Editing a nanobody against archaeal RaiA

The target is the ribosome-associated translation inhibitor RaiA, from Archaea.

Target sequence: MEEESRKLGGNIELSGFRDIDSSSMIVLKKIIGNHARRISELAKKMENLHIILKPIHQREKSEKYEVHAKVLDGGKVYASEAVDRNLFVAIDDVLKRVQREME

Starting nanobody, numbered sequentially along the chain: QVQLVESGGGLVQAGGSLRLSCAASGFTISGNSVGWYRQAPGKQRELVAAILKNGQIYYADFVKGRFTISRGNAKNTVYLQMNSLSVEDTAVYYCATYTSSDDDDEATIYWGQGTQVTVSS

Backbone model:
Amino acid sequence: MEEESRKLGGNIELSGFRDIDSSSMIVLKKIIGNHARRISELAKKMENLHIILKPIHQREKSEKYEVHAKVLDGGKVYASEAVDRNLFVAIDDVLKRVQREME
Amino acid sequence: QVQLVESGGGLVQAGGSLRLSCAASGFTISGNSVGWYRQAPGKQRELVAAILKNGQIYYADFVKGRFTISRGNAKNTVYLQMNSLSVEDTAVYYCATYTSSDDDDEATIYWGQGTQVTVSS
Repeated sequence: MEEESRKLGGNIELSGFRDIDSSSMIVLKKIIGNHARRISELAKKMENLHIILKPIHQREKSEKYEVHAKVLDGGKVYASEAVDRNLFVAIDDVLKRVQREME
Repeated sequence: QVQLVESGGGLVQAGGSLRLSCAASGFTISGNSVGWYRQAPGKQRELVAAILKNGQIYYADFVKGRFTISRGNAKNTVYLQMNSLSVEDTAVYYCATYTSSDDDDEATIYWGQGTQVTVSS
């Protein structure tokens, strides 16, 4: 399967969000934008923020989302991951974690 | 036609509470995502809280457990209960919904006109 990525403007890239509905994506973009502003303030020369939603492999009663974030800043890579049943919490958490690594 | 009307704003002392309402017409709240946003003068509009189509809820960090978003399906209304208000919460509060058009799968954003919340010290 071809992994699709999309850019939100600036240096932000999303992968694995193809199946997320449009109304959820609007809310996610607001959350991501707020964090990106914070990350840009922490970064020295932010080159890329990449957020990856991993495919859900199991169909048990848990619909857990696994999300990874990577910041490329002046050649240095900061990375984090988070898992939550609430996609928006997972996104918020992964972005807070990568920020903590940059501090 | 999709319409959103906010109400419940006003002047309140710091530490006080307000309950905002977002009444919807032209669509059913329970089948759609709804968000509350706020904008203070000279600042960007920011997401406060959202209740999603699947029932999941998001709160911005500055909410810190003080606000609660909920749906009143019988009244086709989304609420924002705001407790422990501070001066920093002063803003125009807007609700917005995201619904599909009848002829495609893309979401359309509908905004209310806003309700002013003013917190005095």

Every structure and binding outcome here comes from computation rather than experiment.

The first design makes the edit Ile109→Phe in CDR3, the nanobody's third binding loop. The starting nanobody cannot be placed reliably on RaiA, so Ile109 has no known partners. The design ranks worse than the start, which remains the current lead. With the larger, aromatic side chain the placement is still uncertain, leaving no contacts to explain the drop.

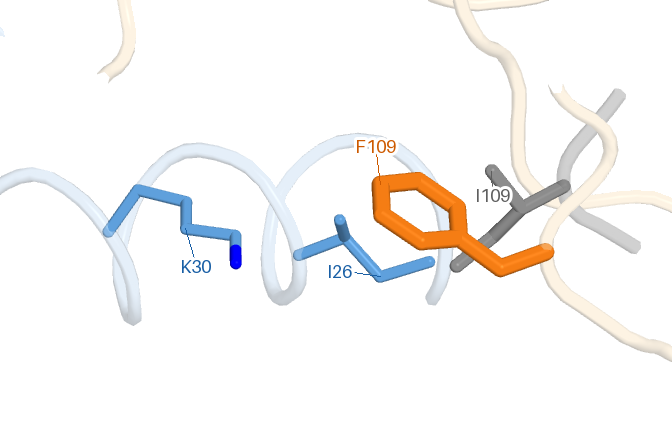
Ile109→Phe with target Ile26 and Lys30, colored as in all close-ups: old side chain gray, new one orange, target residues blue. Throughout, dashed lines are the polar contacts of just the one model drawn; a bond that most other predictions lack is treated as absent in the text.

The edit Leu52→Val shortens a hydrophobic side chain in CDR2, again at a position with no dependable contacts to go on. Predicted binding is improved, and this design becomes the current lead. The nanobody now settles into a defined position, with Val52 against the ring of the target's Phe88. Valine is one carbon smaller than leucine and branches closer to the backbone, so it may offer a compact nonpolar surface that lets the loop sit more comfortably on RaiA.

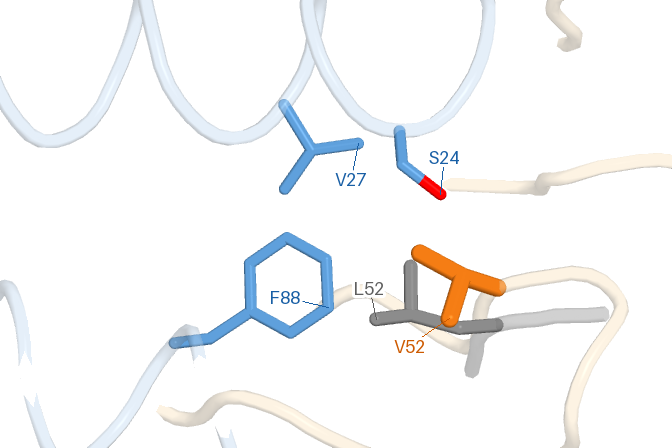
Leu52→Val with Ser24, Val27 and Phe88 of the target.

With Val52 in place, the next design tries Tyr98→Phe in CDR3. The tyrosine lies against Ser23, Ile26 and Val27 on a target helix, and the edit removes only its hydroxyl group. The design scores below the current lead and no longer has a well-defined placement. Since the ring is retained, the loss suggests that a polar tip is useful here, although no specific hydrogen bond accounts for it.

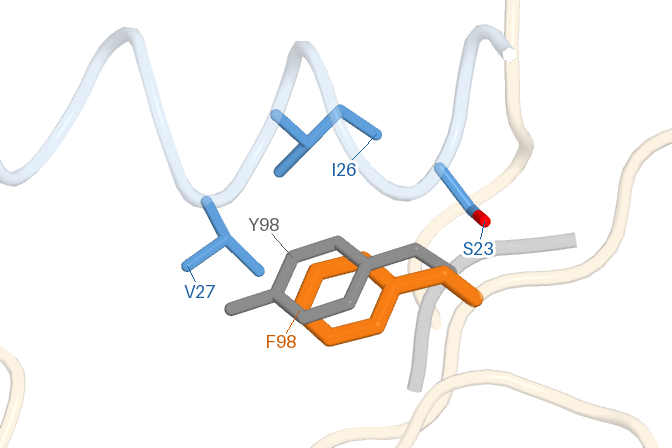
Tyr98→Phe beside target residues Ser23, Ile26 and Val27.

Tyr98→Ile replaces the same ring, which rests on the target's Ser23, Ile26 and Val27, with a shorter, branched side chain. Predicted binding is reduced, so Tyr98 stays. The modelled complex is too uncertain to show what isoleucine touches. Like phenylalanine, it has no polar end, and the two results suggest that hydrophobic character alone is not enough at this position, despite the nonpolar neighbors.

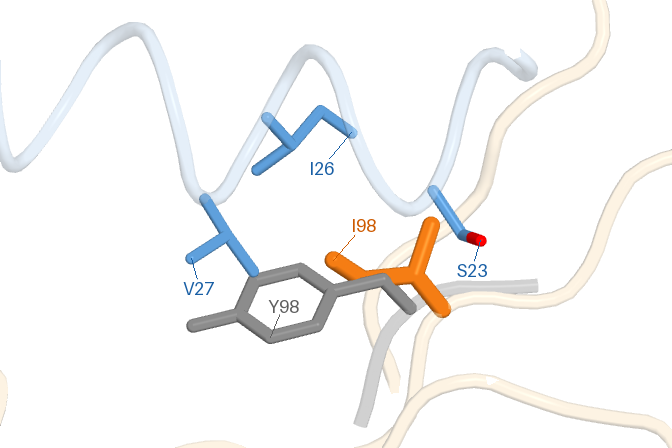
Tyr98→Ile with the target's Ser23, Ile26 and Val27.

Back in CDR2, Tyr58→His changes a residue that touches Ile31, Phe88 and Asp92 of RaiA. This design ranks far worse than the current lead, and it has no reliable binding arrangement. Histidine is also a flat ring, but it is smaller and more polar. It probably covers the nonpolar surface of Ile31 and Phe88 less well than tyrosine does.

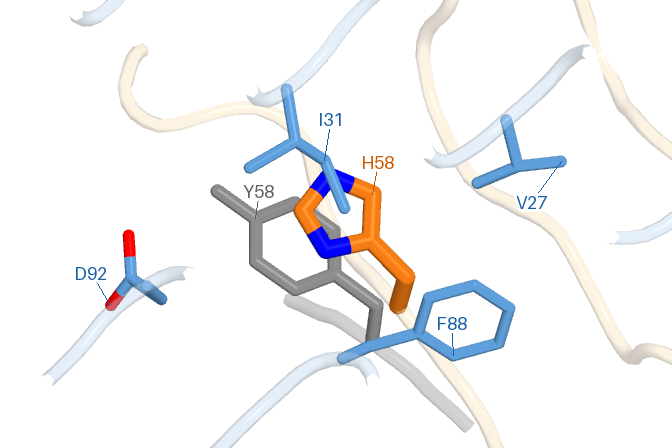
Tyr58→His among target residues Val27, Ile31, Phe88 and Asp92.

The edit Gln56→Met, also in CDR2, swaps an amide for a nonpolar side chain of similar length. Gln56 hydrogen-bonds to the target backbone at Arg85 and Leu87 and leans on Asn86 and Phe88. The design scores above the current lead and takes its place, carrying both Val52 and Met56.

Methionine gives up those hydrogen bonds and instead nestles against the target's Tyr65, Asn86, Leu87 and Phe88. A likely explanation is that this largely hydrophobic patch gains more from being covered than from polar bonds. Hydrogen bonds at a protein surface compete with water, so their net value can be modest.

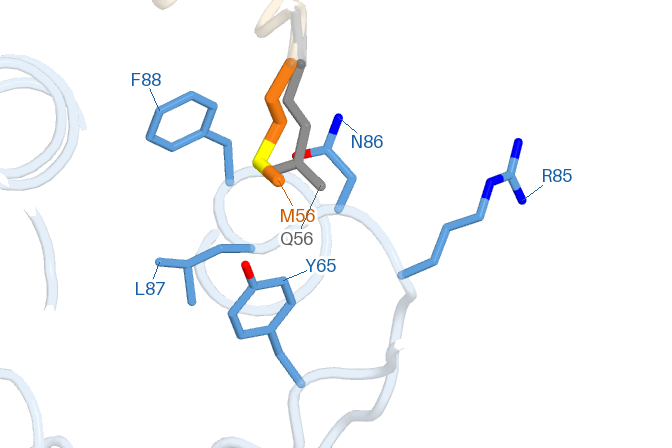
Gln56→Met with Tyr65, Arg85, Asn86, Leu87 and Phe88 of RaiA.

Met56→Val puts a short, branched residue where methionine reaches the target's Tyr65, Asn86, Leu87 and Phe88. Predicted binding is greatly reduced, and Met56 is kept. The variant cannot be positioned with confidence. Valine is hydrophobic too, but it presumably lacks the reach that glutamine and methionine both have.

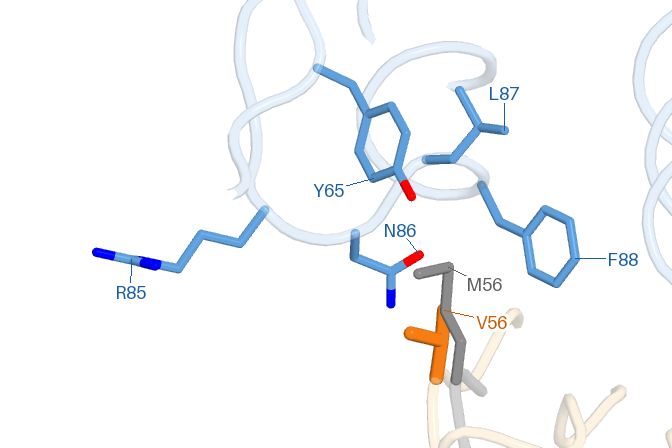
Met56→Val beside target Tyr65 and the stretch from Arg85 to Phe88.

The next edit is Ala50→Met in CDR2, where alanine's lone methyl group meets Val27 of the target. The design scores far below the current lead. No dependable complex emerges, so the cause has to be inferred. If a side chain as small as alanine already touches the helix, there is probably little spare room, and methionine may hold the two surfaces apart.

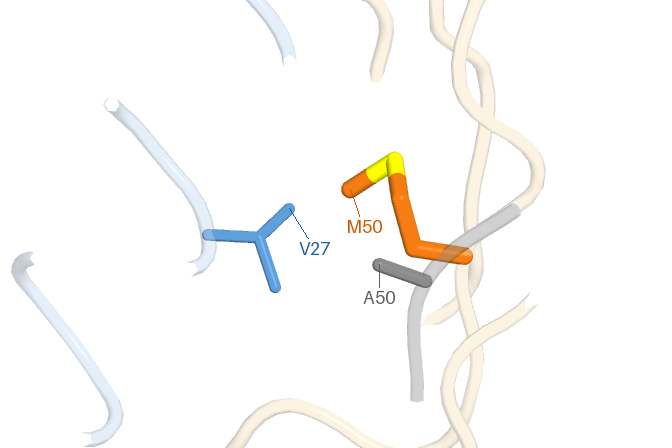
Ala50→Met with the target's Val27.

Ile57→Leu moves a branch point in a CDR2 residue whose backbone hydrogen-bonds to Asn86 of RaiA. It ranks worse than the current lead. Leu57 makes the same backbone bond, so the contacts do not explain the difference. One possibility is that isoleucine, which favors extended backbone shapes, holds this segment in a better position.

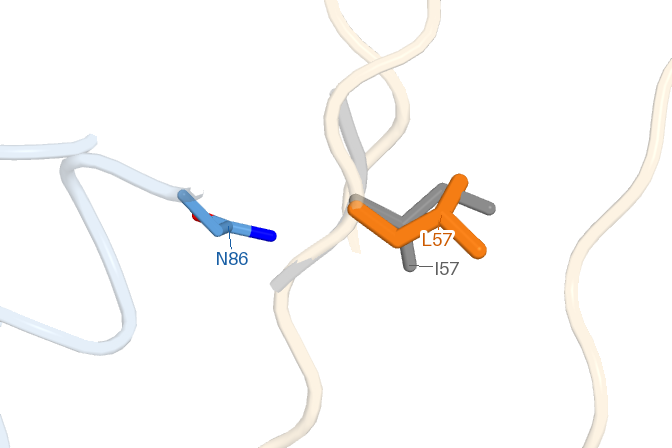
Ile57→Leu next to target residue Asn86.

Met56→Tyr brings an aromatic ring to the site where methionine lies among the target's Tyr65, Asn86, Leu87 and Phe88. Predicted binding is sharply reduced relative to the current lead, and the nanobody's position becomes uncertain. Tyrosine has plenty of length, but its ring is broad and rigid. Taken with the glutamine and valine results, this suggests that the patch suits a slender, flexible side chain, preferably a nonpolar one.

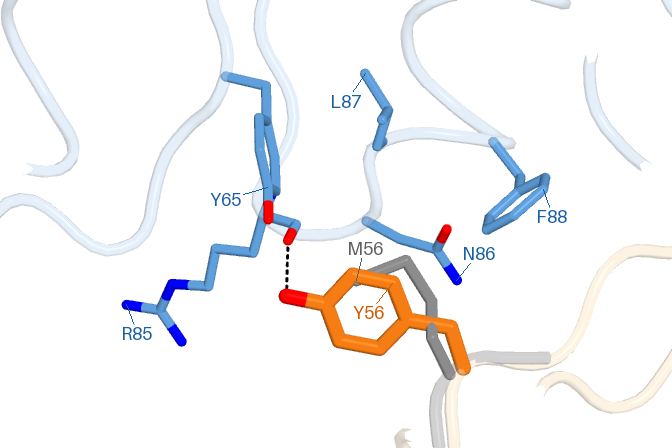
Met56→Tyr with target residues Tyr65, Arg85, Asn86, Leu87 and Phe88.

Val52→Leu restores the original residue, this time alongside Met56. In the current lead, Val52 contacts Ser24, Val27 and Phe88 of the target. The reversal scores below the current lead, so valine stays. Leucine touches the same residues, which points to quality of fit as the likely difference. Valine has now ranked better than leucine with either glutamine or methionine at position 56.

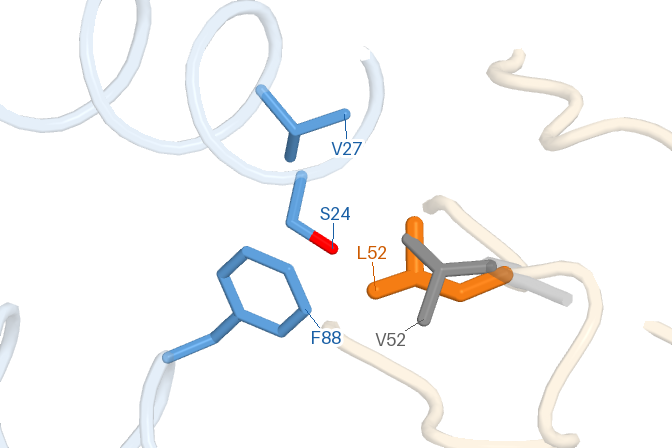
Val52→Leu beside the target's Ser24, Val27 and Phe88.

In CDR3, Ser100→Leu enlarges a residue that only grazes Ser22 of RaiA. Predicted binding is essentially unchanged, and the edit is not carried forward. Leucine does make fuller contact, lying against the target's Ser22 and Ile26. Added contact need not bring a net gain, perhaps because burying a little surface at the rim only just pays for restraining a loop.

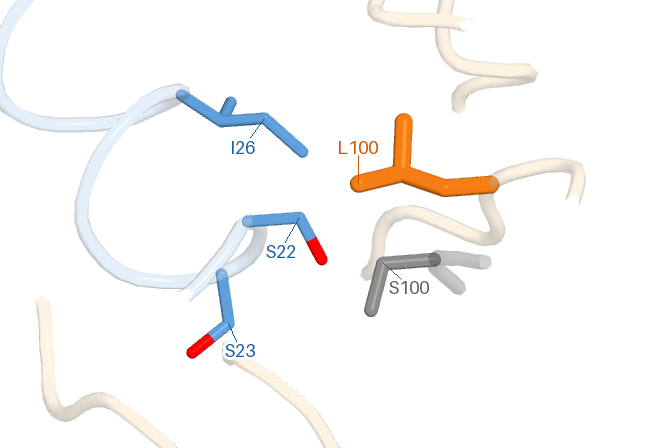
Ser100→Leu with target Ser22, Ser23 and Ile26, the previous binder overlaid on the new pose.

The neighboring edit, Ser101→Gln, lengthens another CDR3 residue with only a glancing contact to the target's Ser22. This design ranks about level with the current lead, which keeps its serine. Glutamine finds no consistent partner on RaiA. Both side chains are polar and probably spend most of their time in water, where the exchange would matter little.

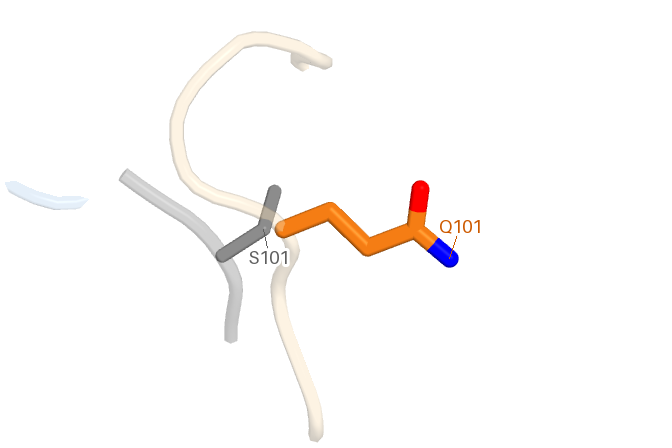
Ser101→Gln, with no target residue near enough to be drawn.

The next design makes the edit Tyr58→His in a nanobody that now carries Met56. The tyrosine still sits against the target's Ile31, Phe88 and Asp92. Once more the design scores far below the current lead and loses its defined placement. Methionine nearby does not appear to compensate, which supports the idea that the larger, less polar ring at position 58 makes a contribution of its own.

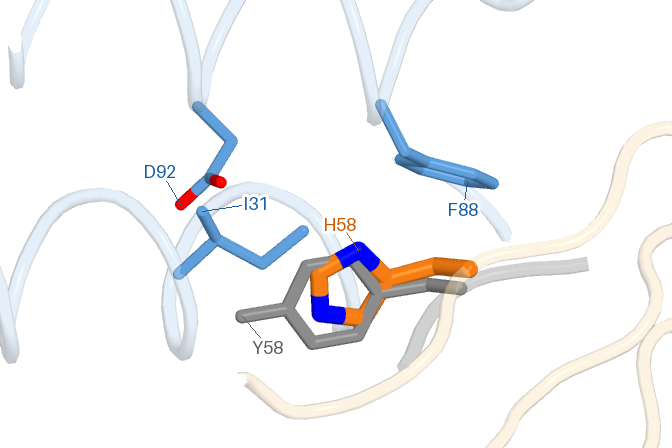
Tyr58→His with Ile31, Phe88 and Asp92 of the target.

Asp104→Asn removes a negative charge from an acidic stretch of CDR3 while keeping nearly the same shape. The aspartate has no lasting contact with RaiA. There is no appreciable change in predicted binding, and the current lead stands. Asparagine does not engage the target either, so this particular charge seems to matter little to the interface.

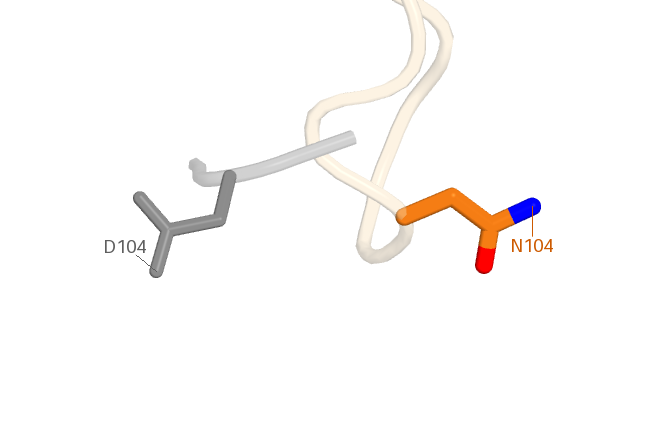
Asp104→Asn, with the previous binder overlaid on the new pose and no target residue close enough to show.

Tyr98→Glu exchanges the CDR3 ring for a flexible, negatively charged side chain. In the current lead, Tyr98 rests on the target's Ile26. Predicted binding is greatly improved, and the design becomes the current lead, adding Glu98 to Val52 and Met56.

Glutamate keeps the contact with Ile26 and forms a salt bridge with the target's Lys30, one helical turn away. Its methylene groups can lie against a hydrophobic neighbor while its carboxylate meets the lysine's positive charge, and that pairing is the likely source of the gain. This also fits the earlier edits here, though they were made before Met56 was added. Phenylalanine and isoleucine offer no polar end, tyrosine offers a neutral one, and glutamate supplies a complementary charge.

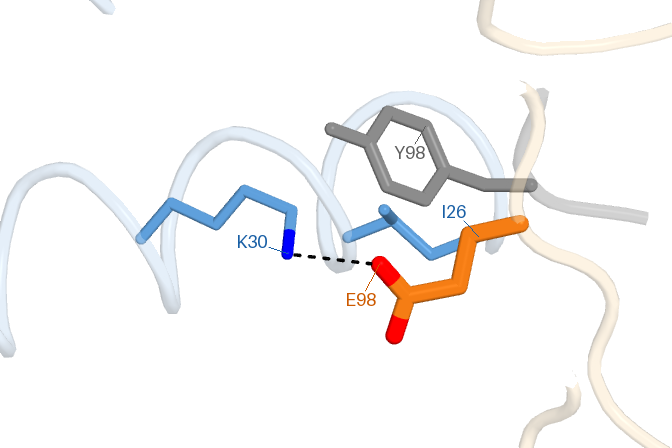
Tyr98→Glu with target Ile26 and Lys30, the previous binder superimposed on the new pose.

Tyr58→Arg places a long, positively charged side chain where tyrosine now covers Val27, Ile31 and Phe88 of RaiA. The design ranks far worse than the current lead, and its position on the target is unresolved. Arginine could in principle pair with the target's nearby Asp92, but nothing shows that it does. As with histidine, the probable cost is putting a more polar group over a hydrophobic patch that tyrosine's ring fits well.

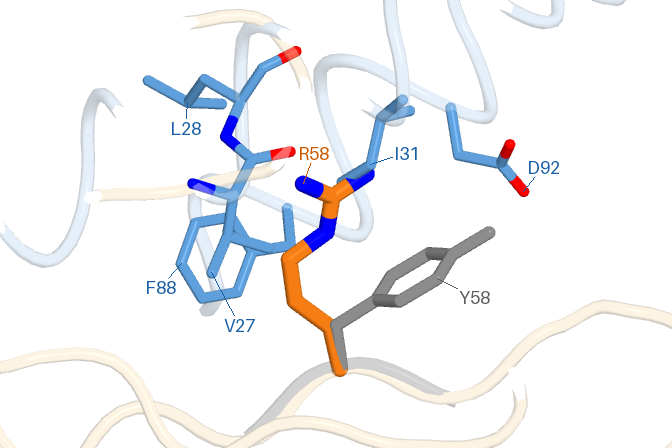
Tyr58→Arg with target Val27, Leu28, Ile31, Phe88 and Asp92, the variant overlaid on the earlier design's pose.

The best design overall carries Leu52→Val, Gln56→Met and Tyr98→Glu. It ranks far better than the starting nanobody, and its interface is predicted with moderate confidence.

Final sequence: QVQLVESGGGLVQAGGSLRLSCAASGFTISGNSVGWYRQAPGKQRELVAAIVKNGMIYYADFVKGRFTISRGNAKNTVYLQMNSLSVEDTAVYYCATETSSDDDDEATIYWGQGTQVTVSS

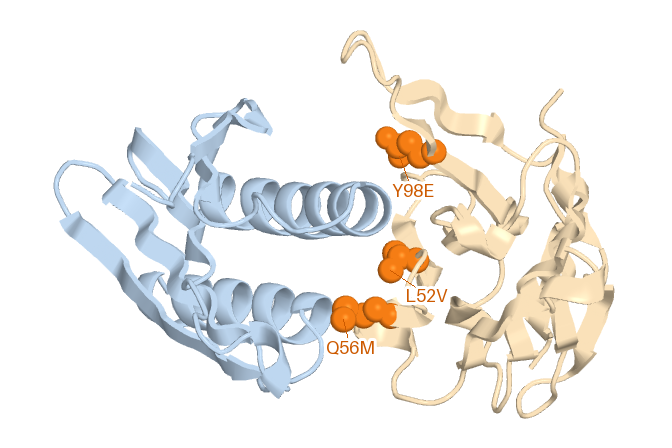
The whole final complex, with RaiA in pale blue, the nanobody in pale orange and the side chains that differ from the start as orange spheres.

The predictions favor a binder whose CDR2 closely fits the hydrophobic surface around RaiA's Val27, Ile31 and Phe88. That means a small residue such as alanine at position 50, a compact valine at 52, a long, flexible methionine at 56 reaching toward the target's Tyr65, and tyrosine at 58. Backbone hydrogen bonds accompany this fit, from binder Lys53 to target Ser23 and from binder Ile57 to target Asn86, with isoleucine preferred over leucine at 57.

Beside that surface, the predictions favor complementary charge, most clearly a glutamate at position 98 that touches the target's Ile26 and pairs with Lys30. The modelled complex also has binder Ser33 against target Ser23, binder Tyr37 against target Lys30, and binder Asp61 in a salt bridge with target Lys96, though close to the like charge of Asp92. Those binder positions are not edited here, so their importance is untested.

The edits to avoid, by these predictions, are added bulk at 50 or 52, a short branch or broad ring at 56, histidine or arginine at 58, purely hydrophobic side chains at 98, and phenylalanine at 109. The edits tried at 100, 101 and 104 make little difference. RaiA appears to reward side chains sized to its hydrophobic patch, together with an acidic partner for Lys30.